# Reading a nanobody interface on a plant SUI1 homolog

The target is a SUI1 homolog from flowering plants (Mesangiospermae), a member of the translation factor family that helps ribosomes choose start codons. The site combines an acidic N-terminal stretch with a largely helical surface of hydrophobic and charged residues.

Target sequence: MPAAGSPDPFADDDALPPSSSFDPFADDAAAGADDAYVHLRVQQRNGRKTLTTVQGLSAGYNYAKVLRDLKRELCCNGTLVEDKELGNVIQLQGDHRKRVAGFLAKAGLAKTDCIKVHGF

Starting nanobody (VHH): QLQLVESGGGLVQAGGSLRLSCTASGSTFPMGWFRQGPGKEREFVASINDYNGRIYYADSVKGRFTISRDNAKNTLYLQMNSLKSEDTAVYYCAAKTFVSGGRVEYHWGKGTRVTVSS

Here is the predicted structure of the unmutated complex.
């Protein structure tokens, strides 16, 4: 039987996994993010389908990797559109504003305070 | 499924150098090195983020350690120079991955032991 002060029989000094809420990259993500605002919007196309747009990410970011990982995370189609006034805009099929905001913050691409979720 | 395998640990004299490697079985970002010394909590050493091209170091290793990544080999490196006895630790490779539902998973290797003798 384990000791009274040790309820976990697998606990030892070599245990590796942190708790599920631990983010070992938290300082890295905050330090790597730009202060520029990122705008998340939904728009309706052709009367039936919605798109989530992501506007305002820094021009120097690896957009191909961001788009690929967003499509995988969200299980949706998506494309990158270059706009002369708005810069690079990521378009994703469906309304994914909340999940995109979470991804951008955790990936170090935008600070939470700099993400504006529009619509409603 | 992501697997992280560290190698390159060993015994080295103070002032010496050692290069750690971490081979990943898939594409993951960000990645980094962490360490746990005797009787200490696990601490951050260095990280690299391919989304924005940024690299970060803990203050205790700046100027002595260099993190790098070889994408062709799916390998993360930590070059450790001017080693000190306080660098003695188990070094862990870690990756931050994104899974369905907006969740983040953290993957850890088994670690590789570095012992710095005086």
């Amino acid at each position: 039987m384990p000791a009274a002060g040790s309820p976990d029989p697998f606990a030892d000094d070599d245990a590796l996994p942190p708790s599920s809420s631990f983010d070992p990259f938290a300082d890295d993500a905050a330090a790597g993010a730009d202060d520029a605002y990122v705008h998340l919007r939904v728009q309706q196309r052709n009367g039936r389908k919605t798109l989530t747009t992501v506007q305002g990410l820094s021009a120097g970011y690896n957009y191909a990797k961001v788009l690929r990982d967003l499509k995988r995370e969200l299980c949706c189609n998506g494309t990158l559109v270059e706009d002369k006034e708005l810069g690079n805009v990521i378009q994703l099929q469906g309304d994914h504003r909340k999940r995109v905001a979470g991804f951008l913050a955790k990936a170090g691409l935008a600070k939470t305070d700099c993400i504006k979720v529009h619509g409603f | 499924q992501l697997q992280l395998v560290e190698s390159g640990g060993g015994l080295v004299q103070a002032g010496g150098s050692l290069r750690l490697s971490c081979t990943a079985s898939g594409s993951t970002f960000p990645m980094g090195w962490f360490r746990q010394g005797p009787g200490k909590e696990r601490e951050f050493v260095a990280s690299i983020n391919d989304y924005n091209g940024r690299i970060y170091y803990a203050d205790s290793v700046k100027g002595r350690f260099t993190i790098s990544r070889d994408n062709a080999k799916n390998t993360l490196y930590l070059q450790m120079n001017s080693l000190k006895s306080e660098d003695t630790a188990v070094y862990y490779c870690a990756a931050k991955t994104f899974v369905s539902g907006g969740r983040v998973e953290y993957h850890w290797g088994k670690g590789t032991r570095v012992t710095v003798s005086s």

On the target, the N-terminal stretch offers P24 and F25 among the aspartates D23, D28 and D34. The helical surface offers hydrophobic V66, F103, A107 and L109, alongside charged K65, D69, E73 and K106. Numbering is sequential along each chain and follows no antibody scheme.

All structures and binding effects here come from computational prediction, not from experiments. Each variant is compared with the current lead, initially the starting nanobody.

## CDR2 and CDR3 against the helices

Changing N to L at position 49, in the binder's CDR2, is computed to be unfavorable. N49 hydrogen bonds to the backbone of target A107, and with leucine the complex cannot be modelled reliably. Leucine is similar in size but has no amide, so the polar contact probably matters.

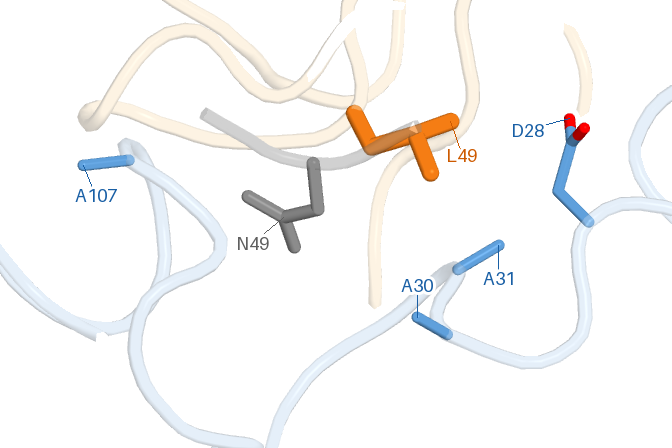
N to L at position 49, with the old side chain in gray, the new one in orange, and target D28, A30, A31 and A107 in blue. The close-ups each come from a single predicted structure, whose polar contacts are dashed; a bond that most other predictions lack is treated as absent in the text.

In CDR3, G to K at position 102 is inferior by the score. The backbone of G102 hydrogen bonds to target E73. Lysine might seem a natural partner for that glutamate, yet the variant has no dependable predicted placement.

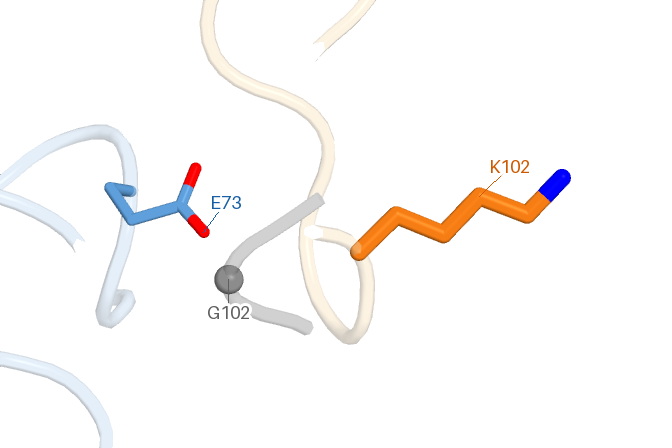
G to K at position 102, overlaid on the lead's pose beside target E73.

The predicted effect of V to D at position 104, also in CDR3, is neutral, and the lead keeps valine. Valine rests against target K106. Aspartate preserves that contact and adds a salt bridge to the lysine, but sits near negatively charged target D23.

Elsewhere, binder R54 loses its salt bridge to target D34, binder Y56 leaves target A31, and binder K96 loses its hydrogen bond to the target K106 backbone. The gain and the losses plausibly cancel.

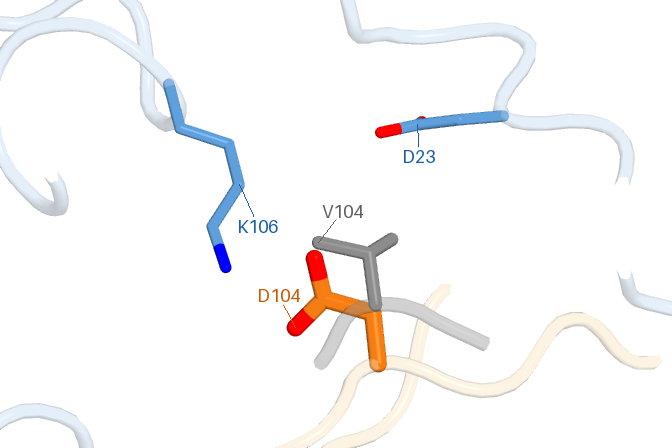
V to D at position 104, with target D23 and K106.

## The base of CDR1 and the CDR3 loop

M to F at position 31 has a negative predicted effect. The methionine only grazes target F25, and the phenylalanine variant yields no trustworthy complex. This position usually faces into the nanobody core, so a rigid ring may disturb the support for CDR1, though the interface contacts cannot establish that.

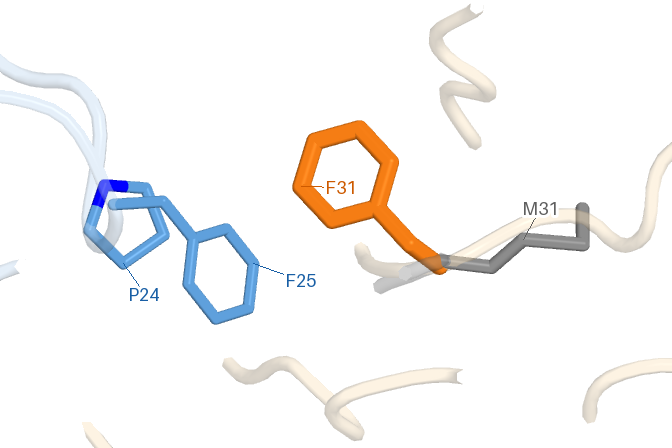
M to F at position 31, near target P24 and F25.

G to A at position 102 is computed to be unfavorable. The docking becomes uncertain, so the fate of the backbone hydrogen bond to target E73 is unknown. Since both alanine and lysine fare worse, the loop may need glycine's backbone freedom or lack room for a side chain.

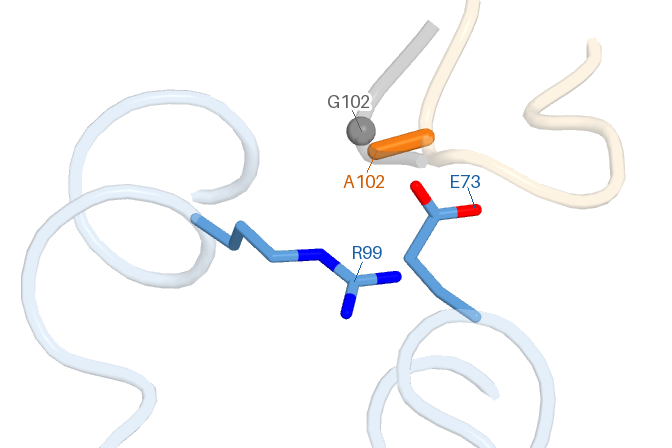
G to A at position 102, overlaid on the lead's pose with target E73 and R99.

## CDR2 between the helices and target loops

The variant with N to L at position 52 is inferior by the score. N52 lies against target Y61 and hydrogen bonds to the backbones of target G32 and G108. Leucine gives no convincing arrangement, perhaps because its forked, nonpolar end fits poorly among these loops.

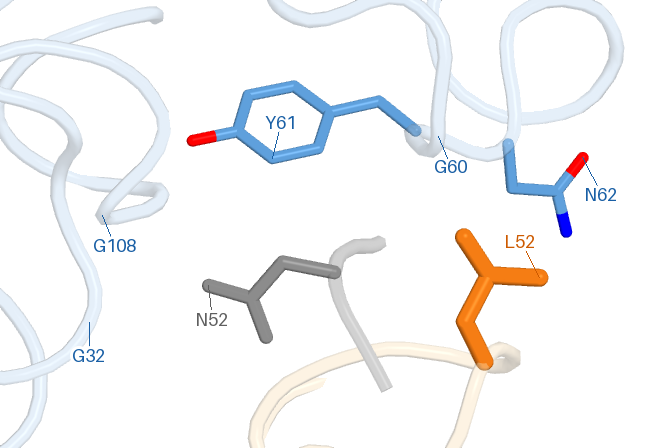
N to L at position 52, overlaid on the lead's pose among target G32, Y61, N62 and G108.

For Y to H at position 51, the predicted effect is negative. Y51 nestles among target K65, V66, D69, F103, A107 and L109, hydrogen bonds to D69, and pairs its backbone with that of target N62. The histidine variant cannot be placed with confidence. Its smaller, more polar ring probably cannot fill this pocket or reach D69 in the same way.

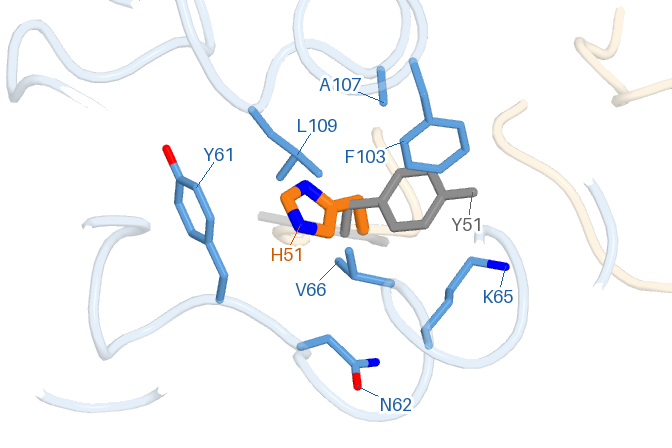
Y to H at position 51, overlaid on the lead's pose with target N62, K65, V66, F103, A107 and L109.

Changing R to Q at position 54 is computed to be unfavorable. Arginine forms a salt bridge with target D34 and a hydrogen bond to the target G32 backbone, while glutamine leaves the binding mode unresolved. A long, positive side chain likely suits this acidic stretch better than a shorter, neutral one.

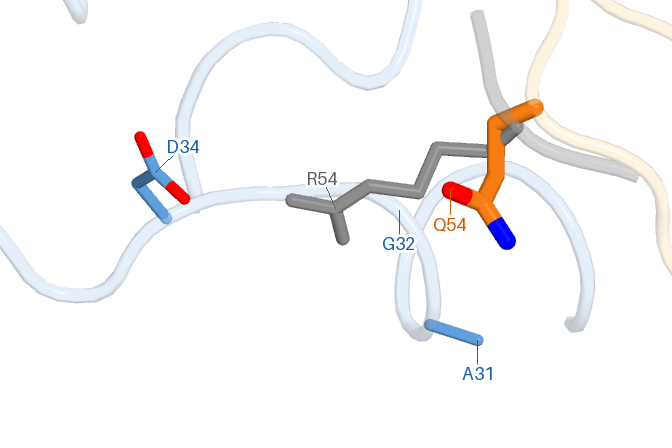
R to Q at position 54, overlaid on the lead's pose near target A31, G32 and D34.

N to Q at position 52 comes out inferior by the score. Glutamine retains the amide that asparagine presents to target G32 and G108, but no reliable complex emerges. The extra methylene may make it too long for the space.

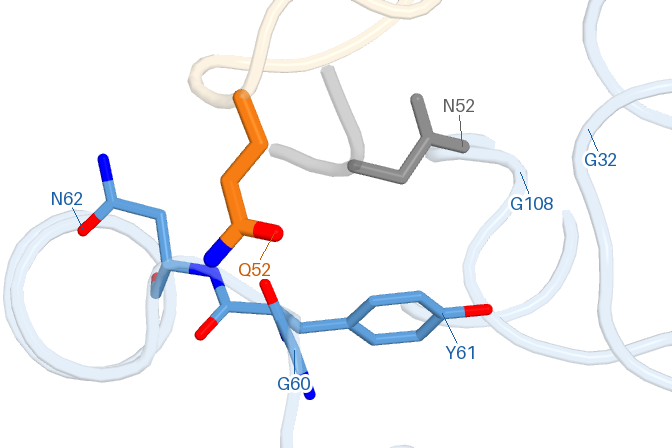
N to Q at position 52, overlaid on the lead's pose among target G32, Y61, N62 and G108.

N to T at position 52 is far superior by the score, and this variant becomes the current lead. Threonine stays against target Y61 but gives up the hydrogen bonds to G32 and G108, so those appear dispensable. Binder S27 gains a hydrogen bond to target K65, and binder F29 and W108 meet target A107 and L16, respectively. Binder K96 stops leaning on target K106.

Taken with leucine and glutamine, this suggests that shape matters here: a compact, beta-branched residue may let the neighboring loops settle more closely.

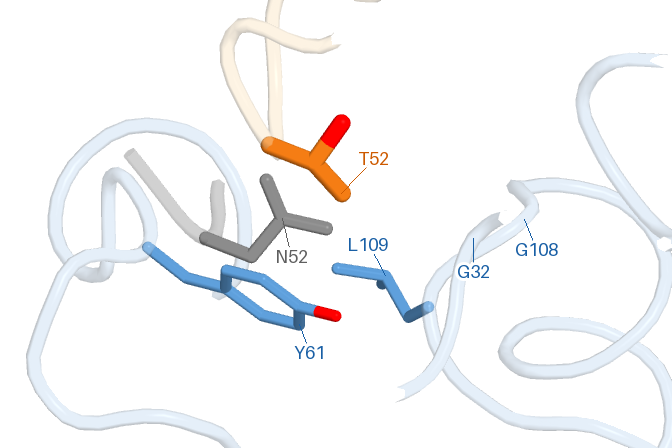
N to T at position 52, with target G32, Y61, G108 and L109.

## CDR1 and CDR3, from the helices to the acidic stretch

In CDR1, F to V at position 29 is about level by the score, so the lead retains phenylalanine. The ring touches target A107, whereas valine touches target K65, and the backbone of binder T28 loses its hydrogen bond to that lysine. Either hydrophobic contact seems serviceable.

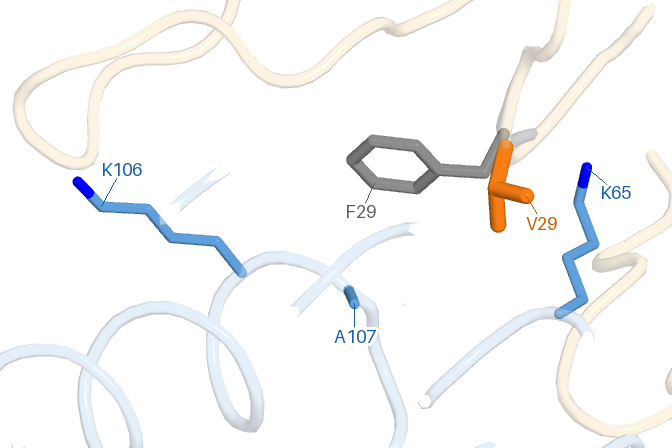
F to V at position 29, with target K65, K106 and A107.

Near the end of CDR3, Y to E at position 106 is computed to be favorable and joins T52 in the lead. Tyrosine hydrogen bonds to target D23 and lies against D23 and P24, while glutamate has no consistent target partner in this variant. Binder F44 gains contact with target P24, and binder K96 loses its hydrogen bond to the target K106 backbone. These contacts do not readily explain the improvement.

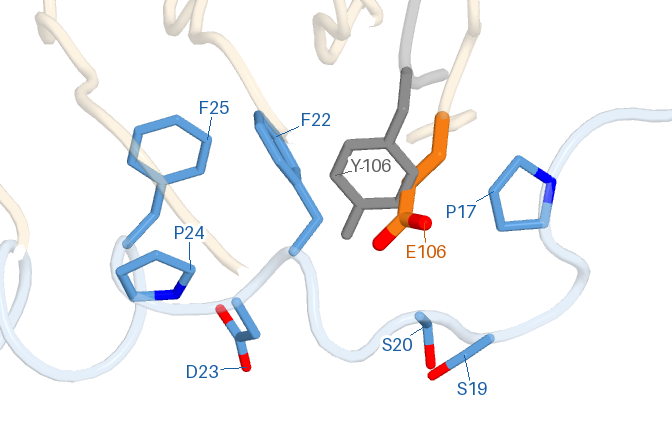
Y to E at position 106, beside target F22, D23, P24 and F25.

P to E at position 30, in CDR1, has a positive predicted effect and is carried forward too. Both residues contact target F25, although glutamate brings a like charge near target D28. The nanobody shifts, so that binder R54 now rests on target G32 and hydrogen bonds to its backbone, while binder F44 leaves target P24. Removing proline's backbone constraint may permit a fit that outweighs the repulsion.

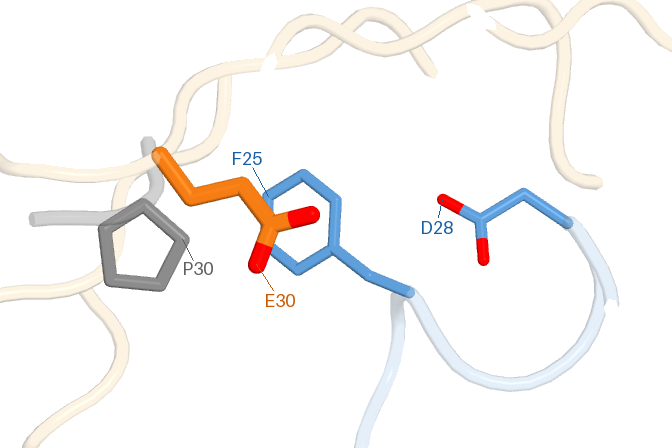
P to E at position 30, with target F25 and D28.

At the base of CDR3, K to V at position 96 is inferior by the score. Valine keeps the contact with target F25 but cannot reproduce lysine's salt bridge to target D23. The missing charge pair is the likely cost, and lysine stays.

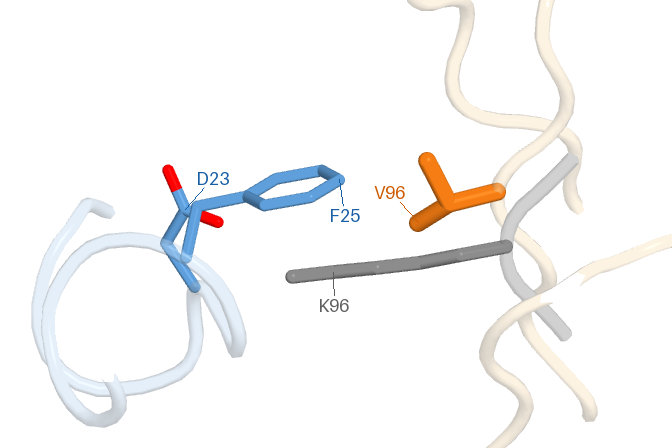
K to V at position 96, with target D23 and F25.

## Aromatic side chains on the helical surface

Y to L at position 51 is computed to be strongly unfavorable. Leucine keeps the backbone bond to target N62 and still touches K65, V66 and L109, but loses F103, A107 and all contact with D69. The pose moves: binder R54 leaves target G32, and binder K96 loses its salt bridge to target D23, although the binder G102 backbone gains a hydrogen bond to target E73.

Together with histidine, this suggests that the pocket needs tyrosine's combination of a large ring and a polar tip.

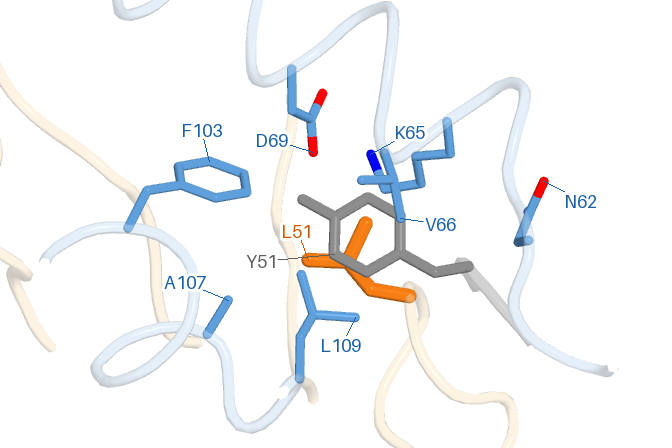
Y to L at position 51, among target N62, K65, V66, D69, F103, A107 and L109.

The predicted effect of F to Y at position 98, in CDR3, is strongly negative. Phenylalanine sits against target E73, F103, K106 and A107. Tyrosine adds a hydrogen bond to the F103 backbone but loses A107. Accommodating the hydroxyl may displace the ring, and stripping water from it may cost more than the new bond returns.

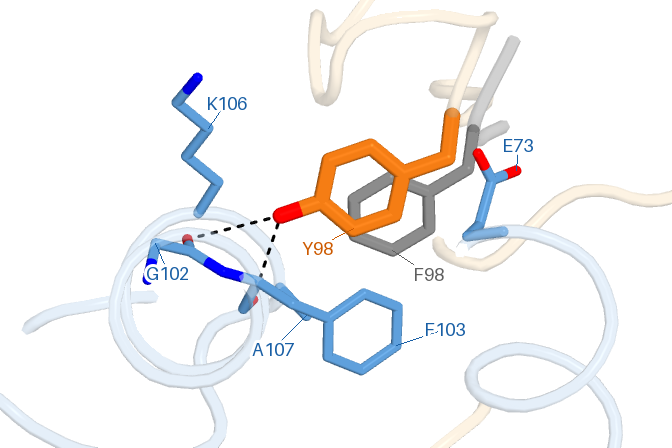
F to Y at position 98, with target E73, F103, K106 and A107.

## The whole interface

The best design carries N to T at position 52, Y to E at position 106 and P to E at position 30. It is far superior to the start by the score, and its interface is predicted with confidence.

Final sequence: QLQLVESGGGLVQAGGSLRLSCTASGSTFEMGWFRQGPGKEREFVASINDYTGRIYYADSVKGRFTISRDNAKNTLYLQMNSLKSEDTAVYYCAAKTFVSGGRVEEHWGKGTRVTVSS

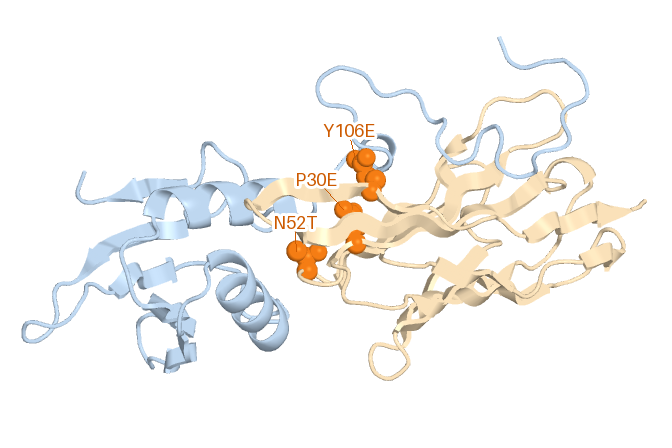
The final complex, with the target in pale blue, the binder in pale orange and the side chains that differ from the start as orange spheres.

On the target's helical surface, the predictions favor specific aromatics: tyrosine at binder position 51, reaching target D69, and phenylalanine at 98, against target F103 and A107. Around them, they favor asparagine at 49 for its bond to the target backbone, compact threonine at 52 and glycine at 102.

Along the acidic stretch, they favor positive side chains at binder positions 54 and 96, while binder F34, A94 and W108 cover target P24 and F25 in the model. Glutamate is preferred over the starting residues at 30 and 106, even though each ends up near a target aspartate, so charge matching alone is an incomplete guide. Positions 29 and 104 tolerate the changes tried.

The predictions argue against shrinking binder Y51, adding a hydroxyl to F98, giving G102 a side chain or neutralizing R54 or K96. They also disfavor leucine at 49, leucine or glutamine at 52, and phenylalanine at 31.